# Nanobody designs against a Eubacteriales metallopeptidase family protein

The target, a metallopeptidase family protein from Eubacteriales, possibly a single domain of it: MMPDIDTFTAWTDEACERLPEIFFRDLNLGVVVSEDLKISPDAIDDDLFILGQYERSAMGKAIYIYYGSFMKMYSDYTDNEIKDMIYHVLKHEFTHHMEGLANFRDLEVEDEIQLARYKEMKKNDHK

The starting nanobody, numbered sequentially along its chain: QVQLQESGGGLVQPGGSLRLSCAASGTFFRMDAVGWYRQAPGKERELVASIIPNGKASYAESVEGRFTISRDNVKNTLYLQMNSLKPEDTAMYYCRDFFWDSWGQGTQVTVSS

Here is the predicted structure of the unmutated complex.
């Protein structure tokens, strides 16, 4: 049974709680669950989907998680598999945000960011 | 991050067949959309086949009916079966993981008499 968007949003919130607080520094627009189906510009038949996206704009910085894309991509997957992928997509998109933070933060913040990245990499090595 | 390594290219006559392989290392291969691109001399790289986690595959019109993309999630390997090869299929073939935006180094396919 595929989740509705409210359930998916709750799962996304749960995944965010697992991430280090430093990841959210300067992410003023937050993590936004969109109901959109986001089709990749590389798609042949509109069947290659974007799951998440880090955006920087004049309004600020946000990470979008595309509920519609998840539902099309993982229609045959279990709830736990979808939850795991949400967490992976978030970590991936936060990599782009962390690169931005590294460009104009002081040394103390950089050390915290590098430690957090290292810890997340070790988690991936064990899966 | 995922590392990708293509193999299986070579020289083949028109009408022949080749099977390309792309070995993936890293996490979550079975959760990723993956695909094959090709780049002929003097042309831009083009997507020829893709497959998403639920198993749905898509093909460029120029190869549909002749090429088959598949993957083995146990071996973490992506395949491209290429049949009825034509000289215009001559290109460097690359595999790509769309989630990590990762590319292999490529394998050359040459179709000539």
């Amino acid at each position: 049974m595929m989740p509705d968007i409210d359930t998916f949003t709750a799962w996304t919130d749960e995944a965010c709680e697992r991430l280090p607080e430093i990841f959210f520094r300067d992410l003023n627009l937050g993590v936004v669950v969109s109901e959109d189906l986001k089709i990749s510009p590389d798609a042949i038949d509109d069947d290659l989907f974007i799951l998440g996206q880090y955006e920087r704009s004049a309004m600020g910085k946000a990470i979008y998680i595309y509920y519609g894309s998840f539902m099309k991509m993982y229609s045959d997957y279990t709830d736990n598999e979808i939850k795991d992928m949400i967490y992976h997509v978030l970590k991936h998109e936060f990599t782009h945000h962390m690169e931005g933070l590294a460009n104009f933060r002081d040394l103390e913040v950089e050390d915290e960011i590098q430690l957090a990245r290292y810890k997340e990499m070790k988690k991936n090595d064990h899966k | 991050q995922v590392q990708l390594q293509e193999s299986g290219g070579g020289l083949v006559q028109p009408g022949g067949s080749l099977r390309l392989s792309c070995a993936a290392s890293g996490t979550f291969f079975r959760m990723d959309a993956v695909g094959w691109y090709r780049q002929a001399p003097g042309k831009e790289r083009e997507l020829v086949a893709s497959i998403i986690p639920n198993g749905k595959a898509s093909y460029a019109e120029s190869v549909e009916g002749r090429f088959t993309i598949s993957r083995d999630n146990v071996k973490n390997t992506l395949y491209l079966q290429m049949n009825s090869l034509k000289p215009e299929d001559t290109a460097m073939y690359y595999c790509r993981d769309f989630f990590w935006d990762s590319w292999g180094q490529g394998t050359q396919v040459t179709v000539s008499s």

All the structures and outcomes here were computed, so they are plausible predictions that no measurement has checked.

## 1. Position 98

We began with arginine in place of Phe98, a binder residue in CDR3 that lay against the target's Leu48. The modelled interaction got much weaker, and the starting design remained the incumbent, our best so far. No reliable pose emerged. A charged side chain was probably a poor partner for that hydrophobic leucine.

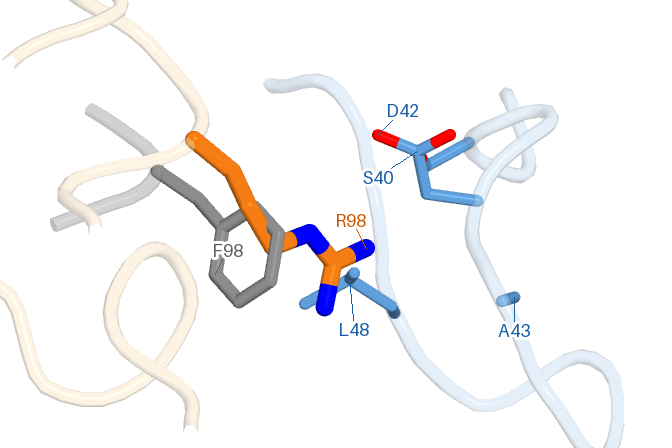
Arginine (orange) in place of Phe98 (gray), overlaid on the earlier pose, with target residues Ser40, Asp42, Ala43 and Leu48 (blue). Only one of the repeated predictions is pictured each time, with dashes for its possible hydrogen bonds; the text follows the consensus of the predictions, so the two can differ.

## 2. Position 98

Next came isoleucine in place of the same Phe98, the partner of target Leu48. Predicted affinity was lower. Isoleucine still reached Leu48, so hydrophobic contact alone seemed insufficient; a flat ring may have covered the leucine better.

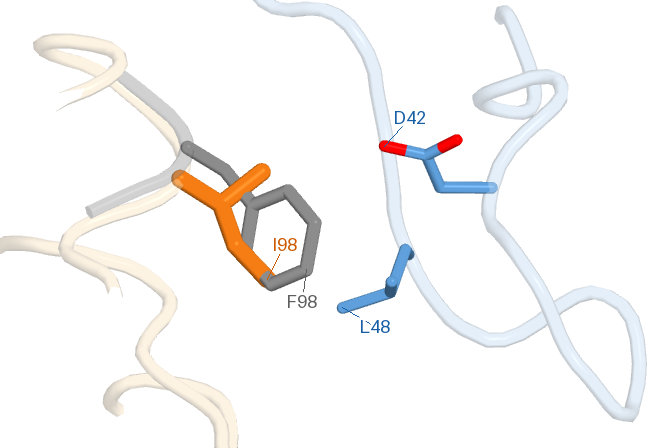
Isoleucine in place of Phe98, with target Asp42 and Leu48.

## 3. Positions 54 and 59

This design had leucine in place of Asn54 and lysine in place of Tyr59, both in CDR2. Asn54 had hydrogen-bonded to the target's Ser75 and Lys72 backbone, while Tyr59 grazed Ile44 and Asp45. The calculation disfavored the pair.

Leu54 rested against target Met73, Asp76 and Tyr77, Lys59 brushed Ile44, and the binder's Trp100 lost target His92. Leucine's side chain cannot hydrogen-bond, a plausible cost, though we could not separate the two substitutions.

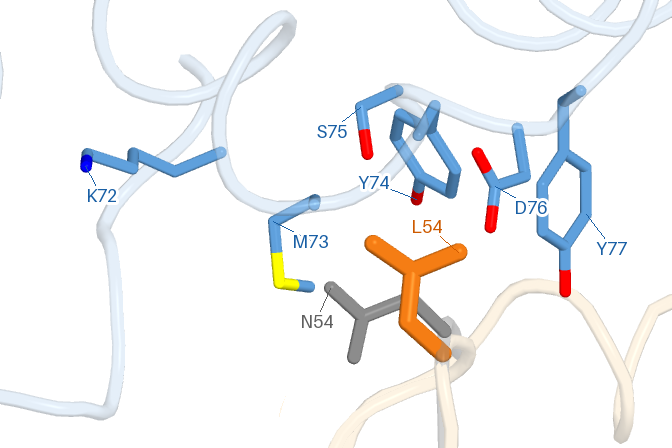
Leucine in place of Asn54, with target Lys72 through Tyr77.

## 4. Positions 54 and 99

Here we had serine in place of Asn54 and arginine in place of Phe99. The asparagine bonded to target Lys72 and Ser75. Phe99, in CDR3, covered the target's helical Met85, His88, Val89 and His92, and its backbone hydrogen-bonded to His92.

This design was expected to be a much weaker binder, and it had no dependable pose. Serine may have been too short, or arginine too polar for that partly hydrophobic face, or both.

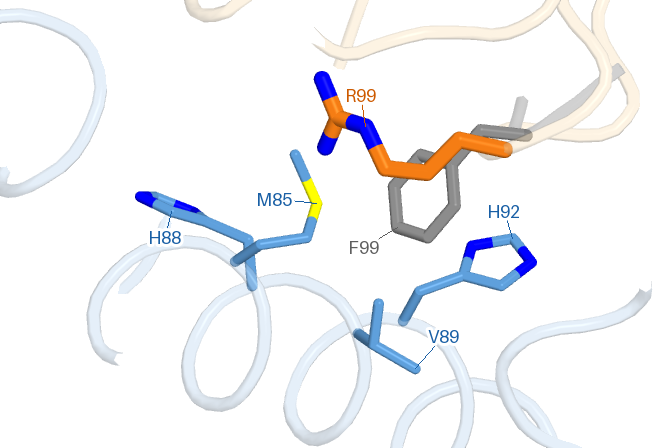
Arginine in place of Phe99, with target Met85, His88, Val89 and His92.

## 5. Position 99

Now consider isoleucine in place of Phe99, the ring on that same target helix. The modelled interaction got stronger, and this design became the incumbent.

Ile99 turned to the target's Leu51 and Met73, while neighboring Trp100 picked up target Met85. The binder's Arg30 also packed against target Glu81, and its Lys56 gained a salt bridge to Asp45. Perhaps the smaller hydrophobic residue let CDR3 divide the work, leaving the helix to tryptophan.

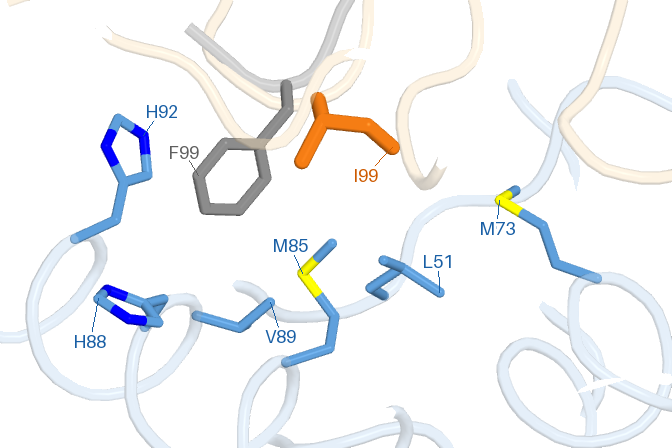
Isoleucine in place of Phe99, with target Leu51, Met73, Met85, His88, Val89 and His92.

## 6. Position 28

In CDR1 we had serine in place of Phe28, whose ring touched the target's Asp84 and His88. The calculation favored it, and Ser28 was carried forward with Ile99.

Serine made no lasting contact. However, the binder's Ala33 now met target Met73, and Arg30 shifted its packing from target Glu81 to Tyr77. Removing the ring may have let the loop settle more comfortably.

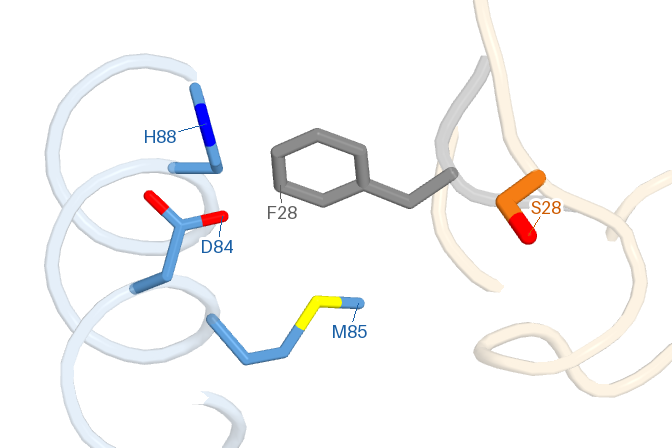
Serine in place of Phe28, with target Asp84, Met85 and His88.

## 7. Position 98

What about tryptophan in place of Phe98, against target Leu48? It was inferior to the incumbent by the score. The larger ring kept Leu48 and found no new partner. Taken with the arginine and isoleucine results, this suggested a site suited to phenylalanine's particular size and shape.

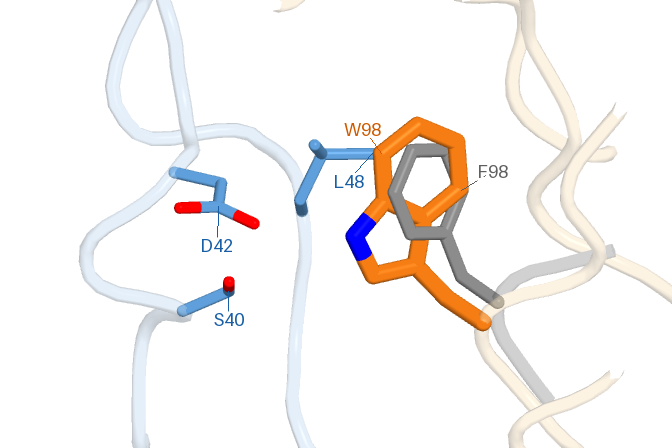
Tryptophan in place of Phe98, with target Ser40, Asp42 and Leu48.

## 8. Position 59

Then came aspartate in place of Tyr59, which only skimmed target Ile44. Predicted affinity was about the same, so tyrosine stayed.

Aspartate skimmed Ile44 too. The binder's Leu47 gained target Asp42, while Ser50 lost target Leu48 and Lys56 lost its salt bridge to Asp45. Position 59 was probably too peripheral for this substitution to matter much.

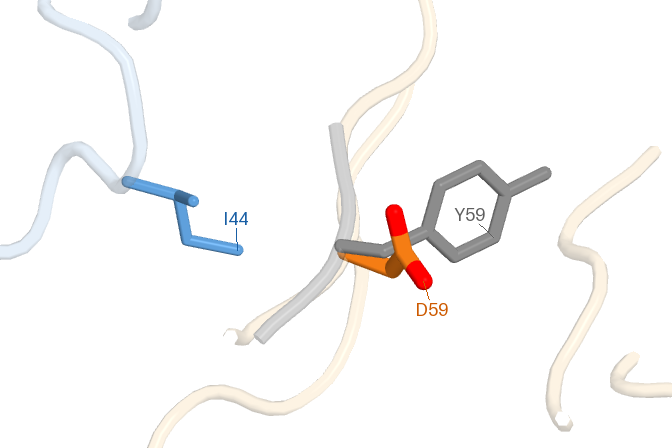
Aspartate in place of Tyr59, with target Ile44.

## 9. Position 100

This design carried arginine in place of Trp100, the CDR3 residue that by now spanned target Met85, His88, Val89 and His92. Predicted affinity was far lower.

Arginine only grazed the two histidines. The binder's Arg30 also lost its hold on target Tyr77, and Ala33 lost Met73. The broad indole ring was probably an anchor that a flexible, charged chain could not replace.

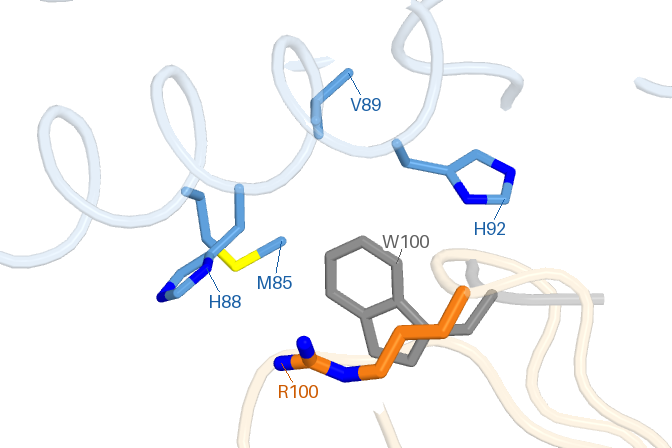
Arginine in place of Trp100, with target Met85, His88, Val89 and His92.

## 10. Position 101

One residue along, we had serine in place of Asp101, which had no persistent target contact. The modelled interaction was essentially unchanged, and the incumbent stood. Serine found no partner either, so this charge apparently contributed little.

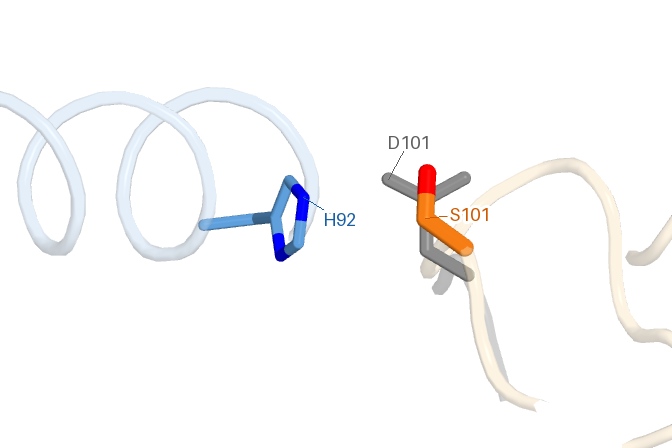
Serine in place of Asp101, with target His92.

## 11. Positions 33 and 59

Next were proline in place of Ala33 and phenylalanine in place of Tyr59. The alanine, in CDR1, touched target Met73, and the tyrosine brushed Ile44. The calculation strongly disfavored this design.

Pro33 reached target Leu48 as well as Met73, and Phe59 still brushed Ile44. But the binder's Arg30 lost target Tyr77, and Ser50 lost Leu48. Proline may have distorted CDR1, although neither substitution was tested alone.

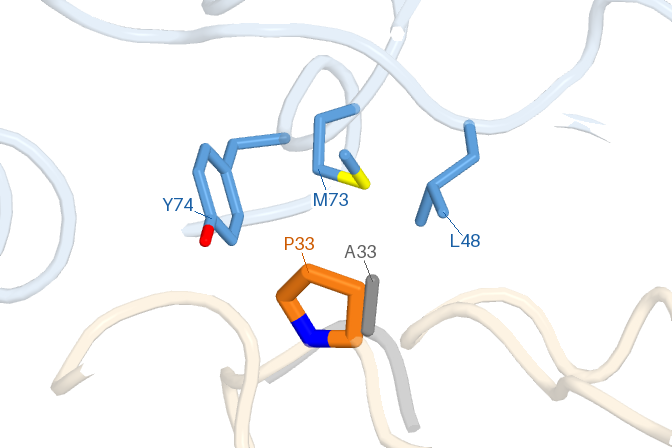
Proline in place of Ala33, with target Leu48, Met73 and Tyr74.

## 12. Positions 30 and 33

Staying in CDR1, we had lysine in place of Arg30 and tryptophan in place of Ala33. Arg30 formed a salt bridge with target Glu81, lay against Tyr77 and hydrogen-bonded to it through the backbone. Ala33 touched target Met73.

The design was far inferior by the score, with no trustworthy pose. Lysine kept the charge, and tryptophan added considerable bulk, so crowding was a reasonable but unproven explanation.

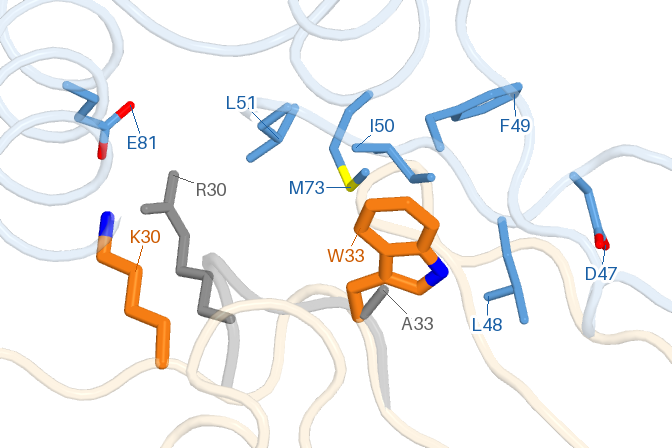
Lysine in place of Arg30 and tryptophan in place of Ala33, overlaid on the earlier pose, with target Asp47 through Leu51, Met73 and Glu81.

## 13. Positions 29 and 56

This design combined leucine in place of Phe29 with threonine in place of Lys56. Phe29, in CDR1, had no regular target partner. Lys56, in CDR2, made salt bridges to target Asp45 and Asp47 and packed against the latter. The result was expected to be a stronger binder, and it became the incumbent with both substitutions.

Leu29 likewise had no steady partner, and Thr56 kept only the Asp47 packing. The binder's Ile52 gained target Phe49, Asn54 regained its bond to the Lys72 backbone, and Ala33 eased off Met73. The salt bridges seemed dispensable, but this design alone could not tell us which substitution helped.

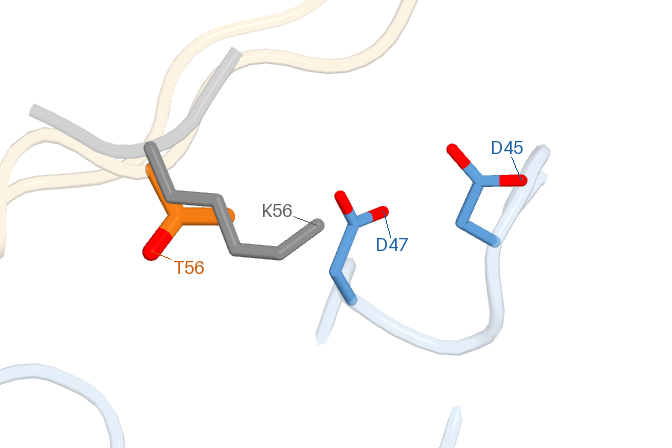
Threonine in place of Lys56, with target Asp45 and Asp47.

## 14. Positions 58 and 59

Then we had tyrosine in place of Ser58 and phenylalanine in place of Tyr59. Ser58, in CDR2, nestled against target Ile44 and Asp45 and hydrogen-bonded to Asp45 and Asp47. Tyr59 grazed Ile44 and Asp45. The modelled interaction got much weaker.

Tyr58 merely leaned on Asp47, and Phe59 brushed Ile44. The binder's Ile52 lost target Phe49, and Thr56 lost Asp47. A ring where a small hydroxyl had fitted may have pushed CDR2 off the acidic loop, though Phe59 could have contributed.

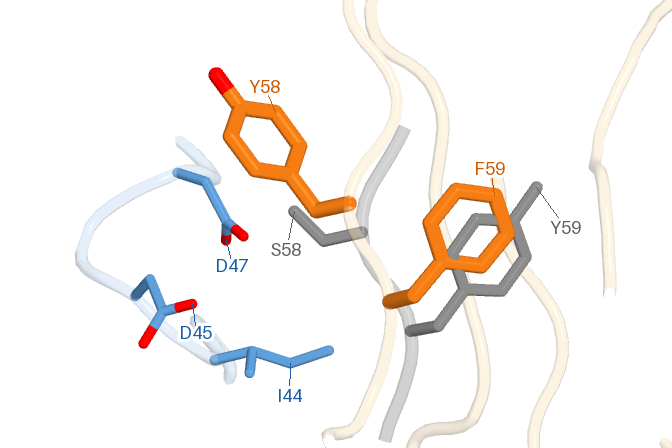
Tyrosine in place of Ser58 and phenylalanine in place of Tyr59, with target Ile44, Asp45 and Asp47.

## 15. Position 31

Consider leucine in place of Met31, a CDR1 residue lying among the target's Tyr74, Tyr77, Glu81 and Met85, with a backbone hydrogen bond to Tyr74. Predicted affinity was lower.

Leucine preserved that bond but packed against only Tyr77 and Met85. Methionine's longer, unbranched chain probably filled the site more completely.

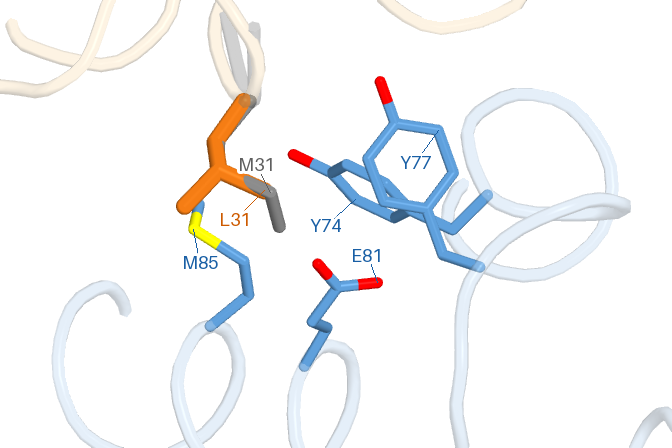
Leucine in place of Met31, with target Tyr74, Tyr77, Glu81 and Met85.

## 16. Position 33

Here the substitution was valine in place of Ala33, which now lightly touched target Leu48 and Met73. The calculation disfavored it by a wide margin.

Valine pressed against both, and the binder's Asp101 gained a hydrogen bond to target His92, but Ser58 lost Asp45. Even this modest enlargement seemed to wedge the surfaces apart, consistent with the proline and tryptophan designs.

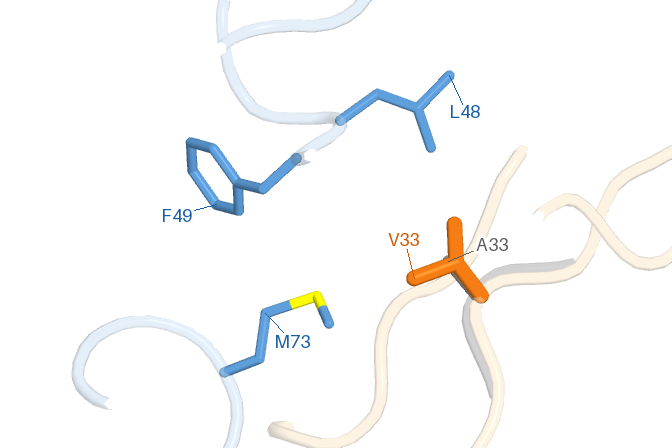
Valine in place of Ala33, with target Leu48, Phe49 and Met73.

## 17. Position 56

This design had lysine in place of Thr56, which rested on target Asp47. It was about level by the score, and threonine stayed.

Lysine kept that contact and restored the Asp47 salt bridge, to no evident benefit. That pointed to Leu29 as the likelier source of the gain in design 13, although its lack of contacts left the mechanism unexplained.

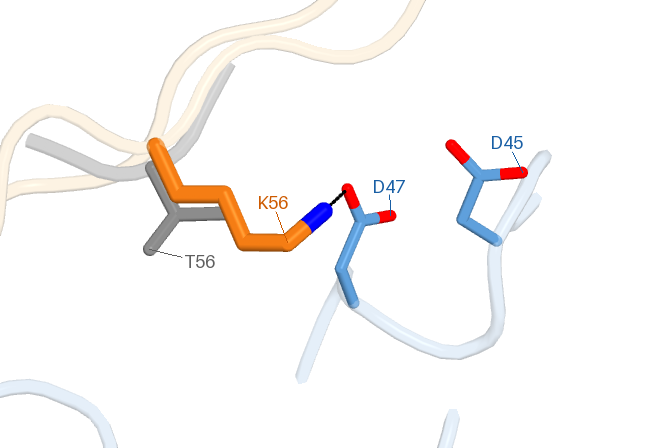
Lysine in place of Thr56, with target Asp45 and Asp47.

## 18. Positions 50 and 98

Next came asparagine in place of Ser50 and tryptophan in place of Phe98. The serine, in CDR2, skimmed target Asp47, and the phenylalanine lay on Leu48. This was expected to be a weaker binder.

Asn50 grazed target Ile44, Asp47 and Leu48, while Trp98 kept Leu48. The binder's Ser58 lost target Ile44, and Trp100 lost Val89. Tryptophan alone had been disfavored in design 7, so it may have sufficed to explain this result.

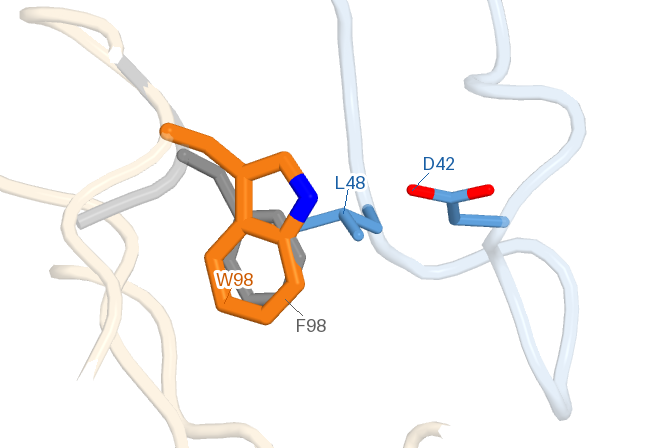
Tryptophan in place of Phe98, with target Asp42 and Leu48.

## 19. Positions 32 and 33

In CDR1 we had serine in place of Asp32 and isoleucine in place of Ala33. The aspartate brushed target Met85, and the alanine brushed Leu48 and Met73. Predicted affinity was much lower.

Ser32 had no stable contact, while Ile33 pressed on target Leu48, Phe49 and Met73. The binder's Ile99 gained Met73, and Ile52 traded Phe49 for Asp47, but Asn54 lost its Lys72 bond and Thr56 lost Asp47. As with valine, bulk at 33 probably displaced CDR2, though Ser32's share was unknown.

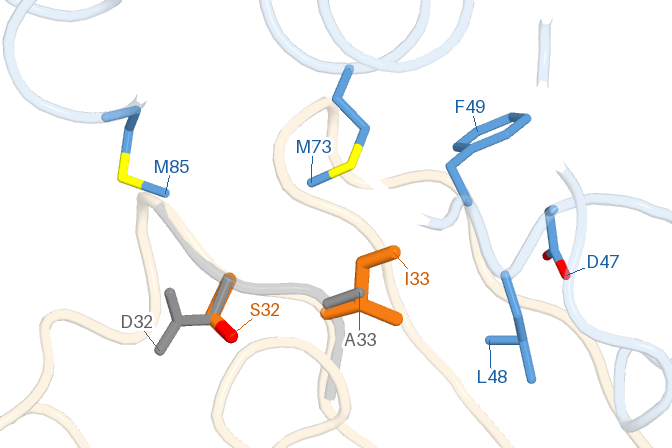
Serine in place of Asp32 and isoleucine in place of Ala33, with target Asp47, Leu48, Phe49, Met73 and Met85.

## What the predictions favored

The best overall was design 13, carrying Ser28, Leu29, Thr56 and Ile99. It was expected to be a much stronger binder than the start, and its interface was modelled with confidence.

Its sequence: QVQLQESGGGLVQPGGSLRLSCAASGTSLRMDAVGWYRQAPGKERELVASIIPNGTASYAESVEGRFTISRDNVKNTLYLQMNSLKPEDTAMYYCRDFIWDSWGQGTQVTVSS

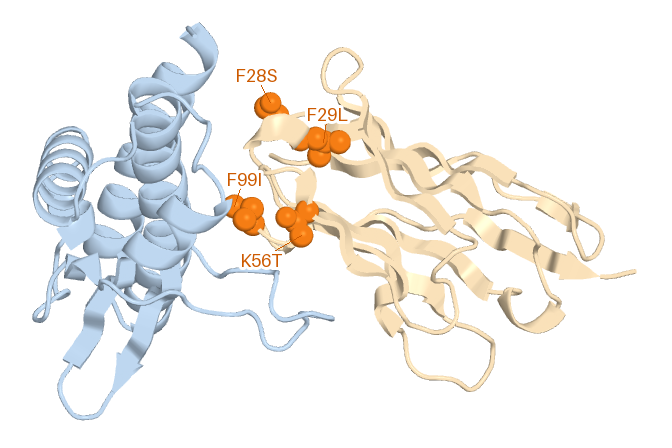
The final complex, with the target pale blue, the binder pale orange and the side chains that differ from the start as orange spheres.

So what did this target want? The predictions favored a broad aromatic at binder position 100, covering the target's Met85, His88, Val89 and His92, and isoleucine at 99, beside target Leu51. They favored phenylalanine at 98 against target Leu48, and flexible methionine at 31 among target Tyr74, Tyr77, Glu81 and Met85. Serine was preferred to a ring at 28, and probably leucine at 29.

The binder's polar contacts came from Ser58 to target Asp45 and Asp47, Asn54 to the target backbone at Lys72 and Met73, and Arg30 to Glu81. These three were replaced only in paired substitutions, so the case for keeping them was less direct. The binder's Tyr37 and Arg96 held target Asp42, and Leu47, Ile52 and Pro53 added packing, but none was varied. Positions 56, 59 and 101 tolerated the single substitutions tried.

The predictions argued against arginine at 98 or 100, bulk at 58 and, most consistently, anything larger than alanine at 33, where extra contact repeatedly came with losses elsewhere.